# Mutating a nanobody against a BON domain-containing protein

The target is a BON domain-containing protein from Alphaproteobacteria.

Target sequence: MTVRADGAILLEGECPVEDSEALVQALQDSPGRVIDWTGATRLHTSVVQVVLLAERQVIGPCGDPFVARWIEPSMVAASVVEG

Starting nanobody (VHH), numbered sequentially along the chain: EVQLVESGGGLVQPGGSLRLSCAASGFTFSYALMSWVRQAPGKGLEWVAVIVADGSYTDYVDSVKGRFTISRDNAKKSLYLQMNSLRAEDTAVYYCARYAATRRGNIPTYKMVRGQGTLVTVSS

The two are predicted to dock like this:
């Protein structure tokens, strides 16, 4: 995980369970920063959970093949509002 | 308009059970990734559980695994959380949540949208 002070919070490569606490801290330290998970290759479930919670913009598509195949499509498909 | 209305909260003793419900409207529920999130008094928001659109994948925060079960009924546009073996640390306002995608240029972005919540108090 790479945190840029003047850019996005980057989830790059393997993001193990330890990155979940680091991500929480980065979100607290950097209000209004976006999360970019396009460079991830393997995200621990706890890291994915923090991203889903974060109430921040998340730049896709996710590089983790499990997330991109099974989780992210439900996020995109649900974007259409039906009145 | 999109609405998420949680219900089923209340006061319960440790070791007890509650079933939370969320009635959804204003979007295609059967296509939506749904979550339960919670906020304990004086704490930030915590993710609890997620369920994909067809229910084939679920996941939970470690502290509730084996005790809580997320489920959905797409025909009734309803999300559920069965909470068993409740503990004092489960005391929180519980929110039903969905994710809305928006566009920033050509880049889709995602934002969580939640209801007003239902209070669960676990106390002896």
């Amino acid at each position: 995980m790479t945190v840029r002070a003047d850019g996005a919070i980057l989830l790059e490569g393997e993001c193990p369970v330890e990155d979940s606490e680091a991500l929480v801290q980065a979100l607290q330290d950097s209000p209004g920063r976006v999360i970019d998970w396009t460079g991830a290759t393997r995200l621990h479930t706890s890291v994915v959970q923090v991203v889903l919670l974060a109430e921040r913009q998340v730049i896709g598509p996710c590089g983790d093949p499990f997330v991109a195949r099974w989780i992210e499509p439900s996020m995109v498909a649900a974007s259409v509002v039906e009145g | 308009e999109v609405q998420l209305v949680e219900s089923g909260g209340g006061l319960v003793q440790p070791g007890g059970s509650l079933r939370l419900s969320c009635a959804a409207s204003g979007f295609t529920f059967s296509y939506a990734l749904m979550s339960w999130v919670r906020q304990a008094p004086g704490k930030g928001l915590e993710w609890v559980a997620v369920i994909v659109a067809d229910g084939s994948y679920t996941d939970y925060v470690d502290s509730v695994k084996g005790r809580f079960t997320i489920s959905r009924d797409n025909a009734k546009k309803s999300l559920y959380l069965q909470m068993n073996s409740l503990r004092a640390e489960d005391t929180a306002v519980y929110y039903c949540a969905r994710y809305a995608a928006t566009r920033r240029g050509n880049i889709p972005t995602y934002k969580m949208v939640r209801g007003q919540g239902t209070l669960v108090t676990v106390s002896s």

All structures and effects on binding described here come from computation rather than laboratory measurement.

## 1. Y110S

Y110S, in the nanobody's CDR3, is predicted to weaken binding, so the starting design remains the parent. The mutation trades a large aromatic ring for a small polar side chain. Neither design can be placed reliably on the target, so no particular contact explains the loss.

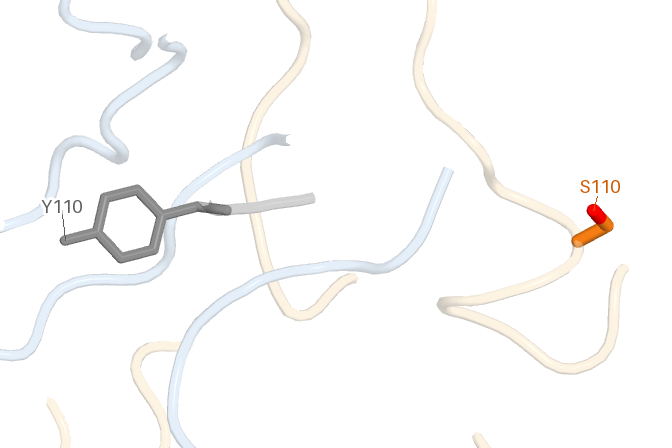
Y110S with the old binder overlaid on the new pose, the old side chain gray and the new one orange; target residues, otherwise blue, are too distant to be drawn. Only one of the repeated predictions is pictured each time, with dashes for its possible hydrogen bonds; the text goes by what most predictions agree on, which may be fewer bonds.

## 2. Y57F

The CDR2 mutation Y57F is predicted to strengthen binding, and this variant becomes the parent. The nanobody now has a well-defined position on the target, with F57 against target F66. Phenylalanine is tyrosine without the hydroxyl and is a natural partner for another aromatic ring. However, the uncertain starting complex cannot show whether that hydroxyl was an obstacle.

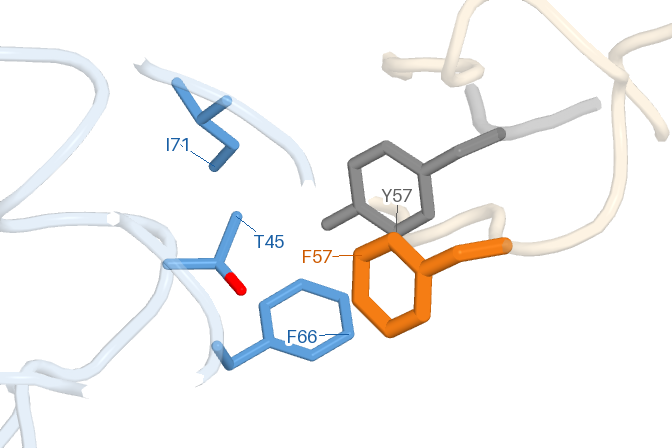
Y57F beside target T45, F66 and I71.

## 3. Y99F/P108Y/M112V

Together, the CDR3 mutations Y99F/P108Y/M112V strengthen predicted binding, and all three are carried forward. F99 gives up the tyrosine's hydrogen bond to target Q49, but adds target L53 to its hydrophobic neighbors L52 and M75. Y108 keeps the proline's main-chain hydrogen bond with target V58, while its larger side chain reaches target G60, P61, E72 and V76. V112 stays against target L53 and now also meets E55, forming a hydrogen bond to it through the binder's backbone.

Elsewhere, binder S35 gains a hydrogen bond to target Q49, binder V37 reaches target L53, and binder N106 pairs its backbone with target G60. Binder R98, I107 and T109 lose contacts with target A78, I59 and E55, respectively. Broader nonpolar contact and added backbone bonding plausibly outweigh these losses, though no single mutation can take the credit.

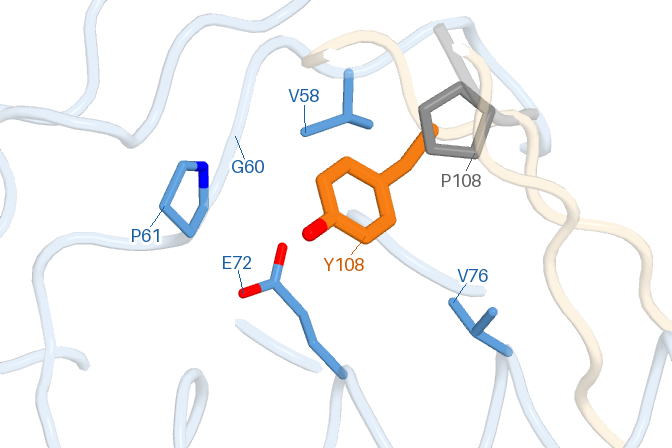
P108Y with target V58, G60, P61, E72 and V76.

## 4. Y31N/F57Y/V112D

Y31N/F57Y/V112D leaves predicted binding about the same, and the parent stays. In CDR1, N31 only grazes the target around S74 and A78, as the tyrosine does. Y57 retains the contact with target F66, suggesting that either ring can serve in this background. D112 loses valine's contact with target L53 and puts a negative charge near target E55. That looks unfavorable, and the contacts do not explain why the variant shows no net cost.

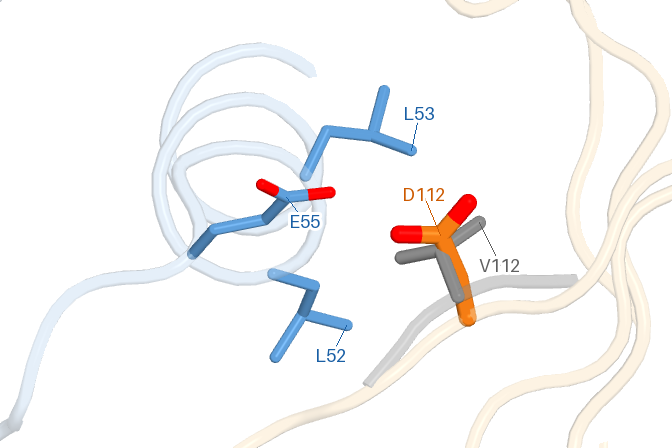
V112D near target L52, L53 and E55.

## 5. Y31M

Little changes in predicted binding with Y31M, which is not kept. Methionine rests against target A77, replacing the tyrosine's glancing contacts with target S74 and A78. Binder position 31 seems to lie at the rim of the interface, where side-chain identity matters little.

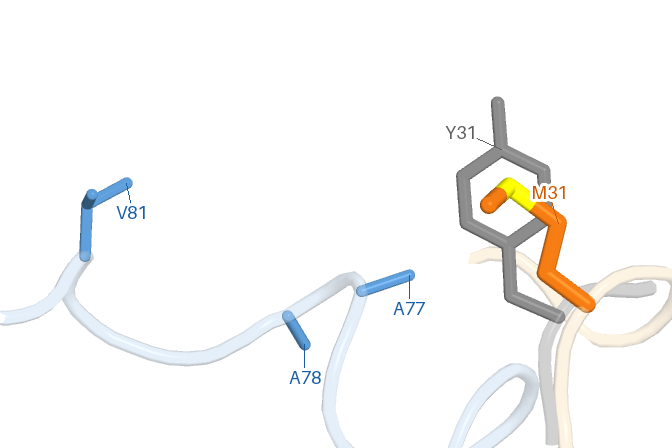
Y31M alongside target A77, A78 and V81.

## 6. T28H/Y108F

The T28H/Y108F variant is predicted to bind about as well as the parent and is set aside. H28, in CDR1, makes fuller contact with target V81 than threonine does. F108 preserves the backbone bond with target V58 and the contacts with G60, P61, E72 and V76, so the tyrosine hydroxyl appears dispensable there. Binder S35, V37 and W47 lose contacts with target Q49, L53 and S46, respectively, which may offset any gain.

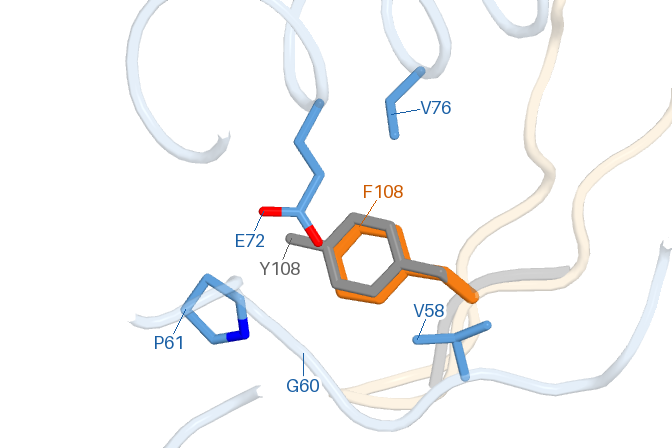
Y108F among target V58, G60, P61, E72 and V76.

## 7. T102R

T102R, in CDR3, has no appreciable effect on predicted binding, and the parent is retained. Threonine and arginine both just brush target S79, and the new positive charge forms no salt bridge. Binder L33 picks up a contact with target I71, without evident benefit.

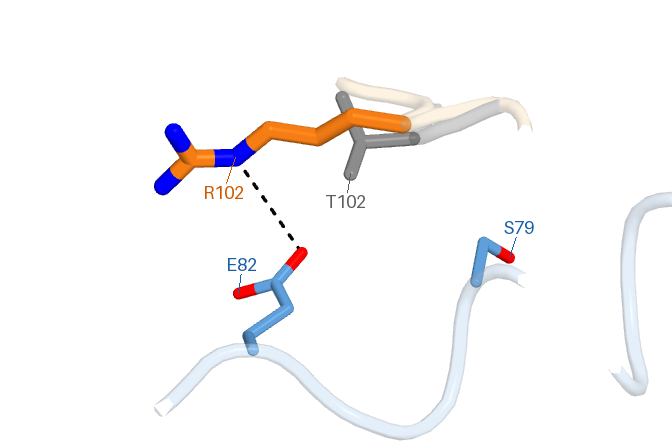
T102R with target S79 and E82.

## 8. L33R

The CDR1 mutation L33R is predicted to weaken binding and is dropped. Leucine lies against target M75. Arginine keeps that contact, reaches target I71 and donates a hydrogen bond to the backbone of target W70. Other contacts also appear, including a hydrogen bond from binder D62 to target H44.

Against this, binder S35 loses its hydrogen bond to target Q49, and binder Y108 and V112 lose close contact with target P61 and E55, respectively. A likely further cost is drawing a charged group out of water to sit beside isoleucine and methionine. New contacts need not repay that cost.

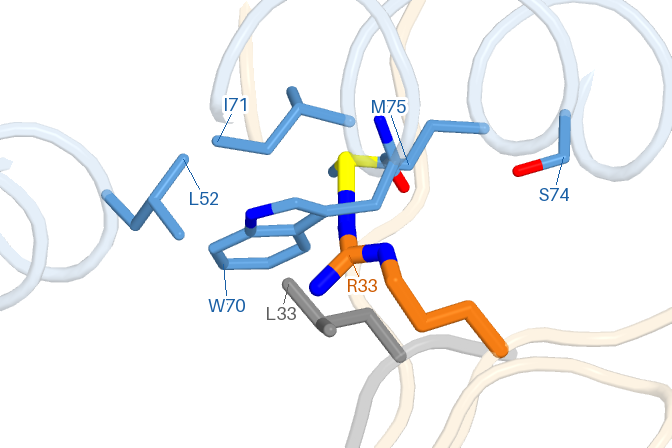
L33R amid target L52, W70, I71, S74 and M75.

## 9. F57Y/V112M

Predicted binding holds steady with F57Y/V112M, so the parent stands. Both mutations restore starting residues. Y57 stays on target F66 and adds a hydrogen bond to target T45. M112 keeps the contact with target L53 and the backbone hydrogen bond to E55, though it fits less closely against that glutamate. This suggests that the gain in variant 3 does not depend mainly on valine at 112.

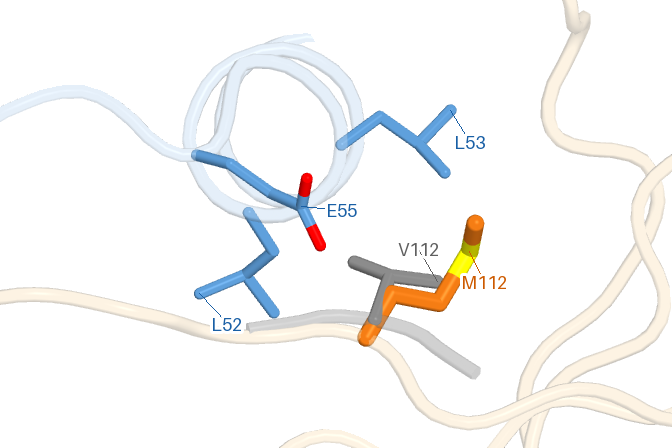
V112M next to target L52, L53 and E55.

## 10. D59I/R98S/R103Y

D59I/R98S/R103Y is predicted to weaken binding greatly, and none of the three is kept. In the parent, CDR2 residue D59 sits against target T45 and hydrogen-bonds to it. In CDR3, R103 touches target V76, while R98 has no consistent partner.

The variant can no longer be positioned reliably on the target, so its contacts are unknown. Isoleucine cannot make aspartate's side-chain hydrogen bond, and removing two arginines could alter the shape of CDR3. Either might contribute, but their effects cannot be separated here.

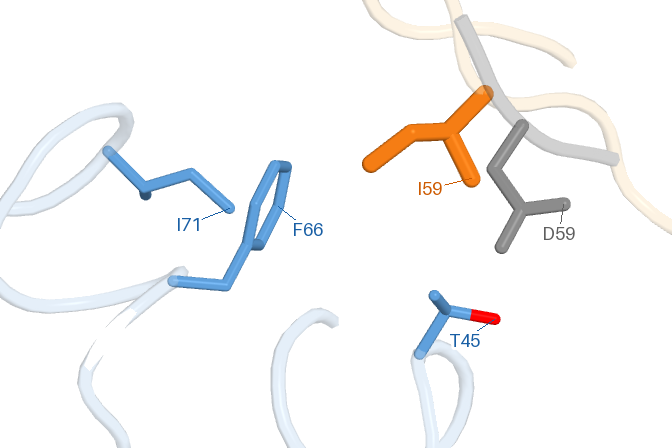
D59I with target T45, F66 and I71.

## 11. V50S/F99W/A101W

V50S/F99W/A101W comes out roughly level with the parent in predicted binding and is not adopted. In CDR2, the smaller S50 loses most of valine's contact with target Q49. W99 still covers target L52, L53 and M75, and adds a main-chain bond with V76. Nearby in CDR3, W101 stays on target M75, extends to A77 and V80, and exchanges backbone bonds to target M75 and S79 for ones to V76 and A78.

Meanwhile, binder S35, V37 and W47 lose their respective contacts with target Q49, L53 and S46. The variant seems to gain on one side of the interface what it gives up on the other.

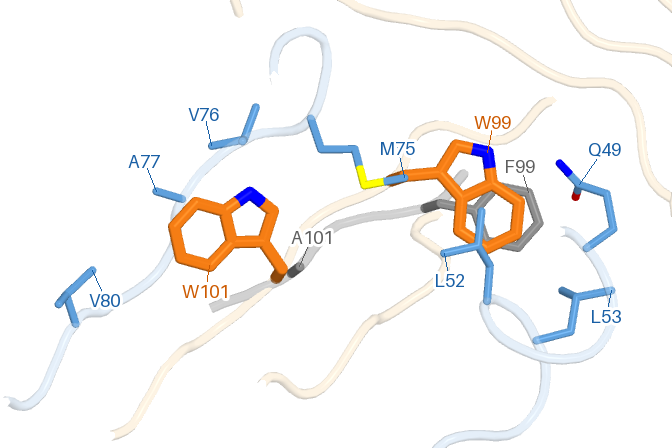
A101W and F99W with target Q49, L52, L53, M75, V76, A77 and V80.

## 12. F99L

F99L makes no clear difference to predicted binding, and phenylalanine stays. Leucine holds on to target M75 but no longer reaches L52 or L53. Binder S35 loses its hydrogen bond to target Q49, while binder R98 gains one to the backbone of target A78. A medium-sized hydrophobic side chain apparently suffices at 99, perhaps helped by this adjustment.

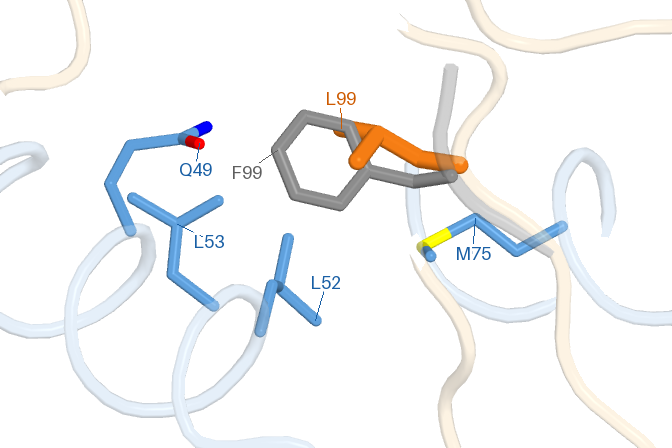
F99L facing target Q49, L52, L53 and M75.

## 13. F57Y/F99A/V112L

Weaker binding is predicted for F57Y/F99A/V112L, leaving the parent in place. Y57 still meets target F66, and L112 keeps the contact with target L53 and the backbone bond to E55. A99 touches only target M75, and binder V37 also loses target L53.

The alanine is the likeliest cause, although it is not tested alone. Leucine at 99 loses the same partners without penalty, so the difference may lie in the larger space that a methyl group leaves unfilled.

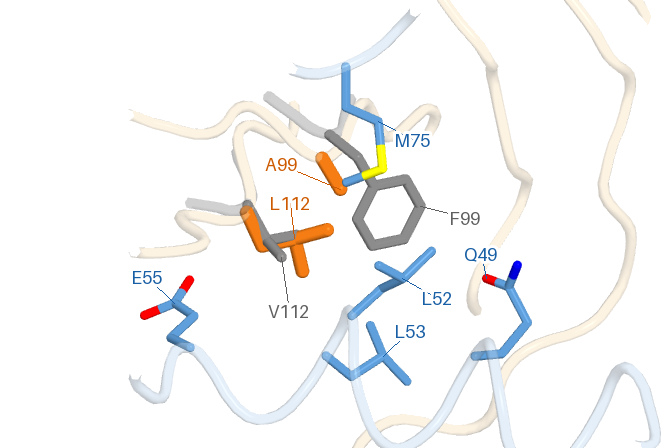
V112L and F99A with target Q49, L52, L53, E55 and M75.

## 14. F99R

F99R is predicted to weaken binding and is not carried forward. Arginine spans the same target residues as phenylalanine, L52, L53 and M75, and adds hydrogen bonds to target Q49 and the L52 backbone. Some contacts are gained elsewhere, but binder S35 loses its bond to target Q49 and binder V112 fits less closely against target E55. As with L33R, the result suggests that hydrogen bonds do not make up for placing a charge on this hydrophobic surface.

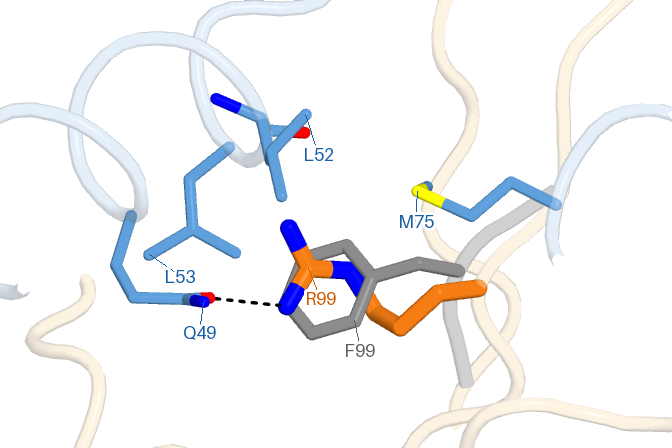
F99R beside target Q49, L52, L53 and M75.

## 15. T28F/L33M

The CDR1 pair T28F/L33M is predicted to strengthen binding, giving a new parent. F28 lies against target V81, which threonine scarcely reaches. M33 keeps leucine's contact with target M75 and extends to I71, covering the same hydrophobic pair as arginine but without a charge.

Both mutations add nonpolar contact, and either could be responsible. H28 also reaches target V81 in variant 6 with no net gain, so touching that residue does not guarantee an improvement.

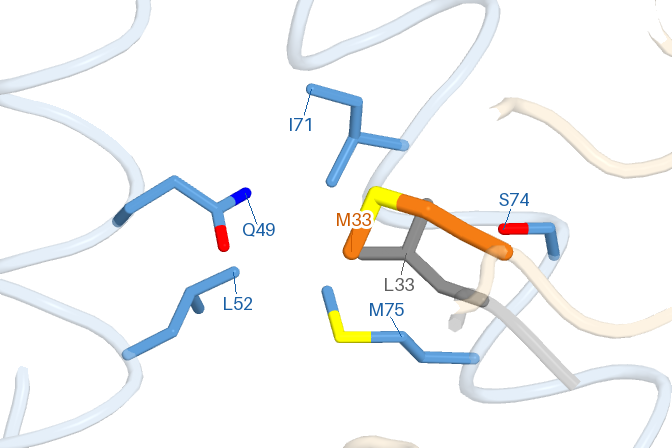
L33M with target Q49, L52, I71, S74 and M75.

## 16. S35Y/N106L

With S35Y/N106L, predicted binding weakens sharply, and the variant is discarded. At the end of CDR1, the small S35 hydrogen-bonds to target Q49. Tyrosine loses this bond and meets target M75 instead, while binder V37 parts from target L53. In CDR3, L106 retains the main-chain bond with target G60.

Variants 6, 11 and 12 lose the S35 bond at no net cost, so that loss alone is an unlikely explanation. The bulky ring may crowd the center of the interface, though N106L could also contribute.

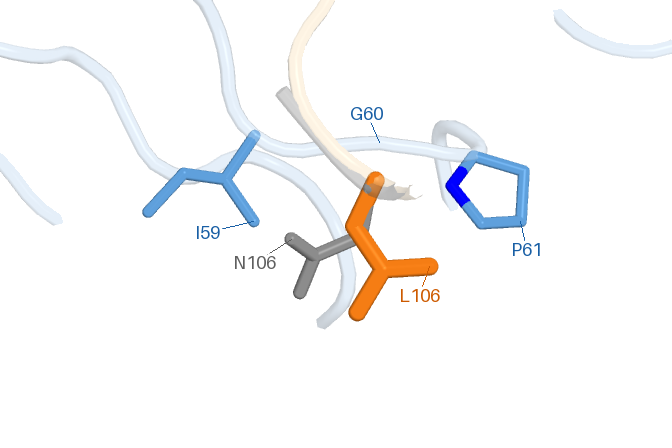
N106L near target I59, G60 and P61.

## 17. N106W

N106W weakens predicted binding, so asparagine remains. Tryptophan preserves the backbone bond with target G60 and adds contact with G60 and P61, which does not account for the decline. One possibility is that asparagine suits the loop's shape or exposure to water better than a large hydrophobic residue does. That would also fit variant 16.

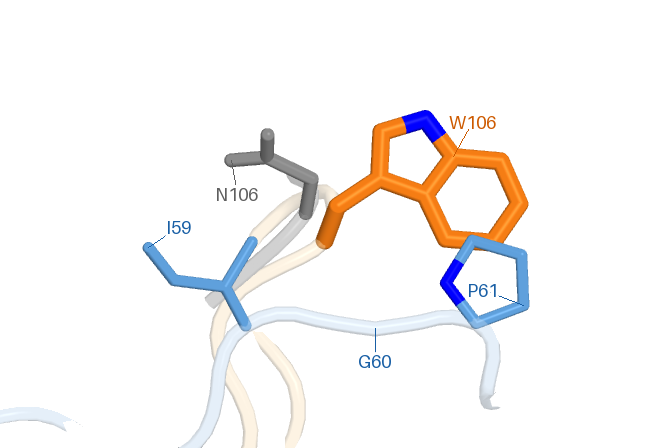
N106W alongside target I59, G60 and P61.

## 18. M33Y

Stronger binding is predicted for M33Y, and the mutation is kept. Tyrosine retains methionine's contacts with target I71 and M75, and also lies against target Q49 and hydrogen-bonds to it. Its backbone forms a hydrogen bond to target S74. Binder W47 loses its own bond to Q49, but CDR2 engages more fully, with V50, V52 and D54 gaining contacts with target T45, F66 and W70, respectively.

Tyrosine plausibly suits this mixed site because it offers a ring to the hydrophobic residues and an uncharged polar group to the glutamine.

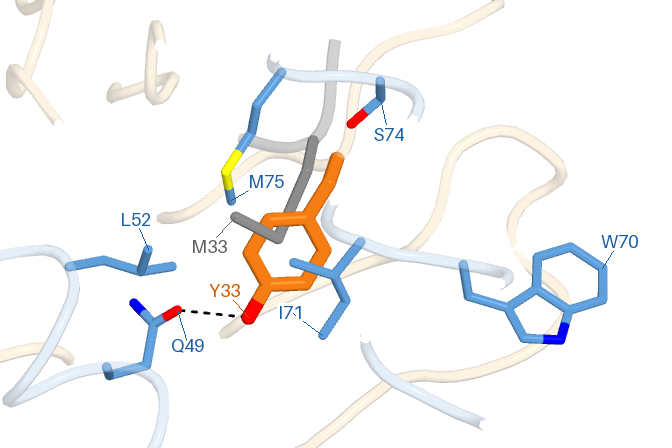
M33Y amid target Q49, L52, W70, I71, S74 and M75.

## The final design

The best design overall is variant 18, which carries T28F/L33Y/Y57F/Y99F/P108Y/M112V relative to the start. It is predicted to bind far more strongly than the starting nanobody, and its interface is modelled with confidence.

Final sequence: EVQLVESGGGLVQPGGSLRLSCAASGFFFSYAYMSWVRQAPGKGLEWVAVIVADGSFTDYVDSVKGRFTISRDNAKKSLYLQMNSLRAEDTAVYYCARFAATRRGNIYTYKVVRGQGTLVTVSS

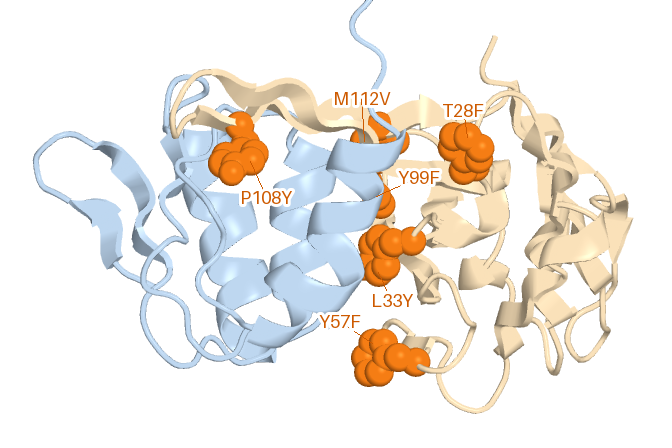
The whole final complex, with the target pale blue, the binder pale orange and the side chains that differ from the start as orange spheres.

## What this target wants from a binder

The predictions favor uncharged, largely hydrophobic coverage of the target's helical surface at L52, L53, I71 and M75, with hydrogen-bond partners for the adjacent Q49. Binder positions 33 and 99 are central. Tyrosine does best of the residues tried at 33. Position 99 favors a substantial hydrophobic side chain such as phenylalanine or leucine. Binder V37, Y110 and V112 extend this coverage, although 112 appears tolerant of substitution.

On one flank, the modelled interface uses an aromatic ring at binder 57 against target F66 and a hydrogen bond from binder D59 to target T45. On the other, the backbones of binder 106 and 108 pair with target G60 and V58, and a tyrosine or phenylalanine at 108 covers target G60 and P61. The changes tried at the peripheral binder positions 31 and 102 offer little.

The predictions disfavor arginine at binder 33 or 99 and tryptophan at 106, even though each adds contacts. On less direct evidence from combined mutations, they also favor avoiding alanine at 99, keeping 35 small, and not replacing D59, R98 and R103 together.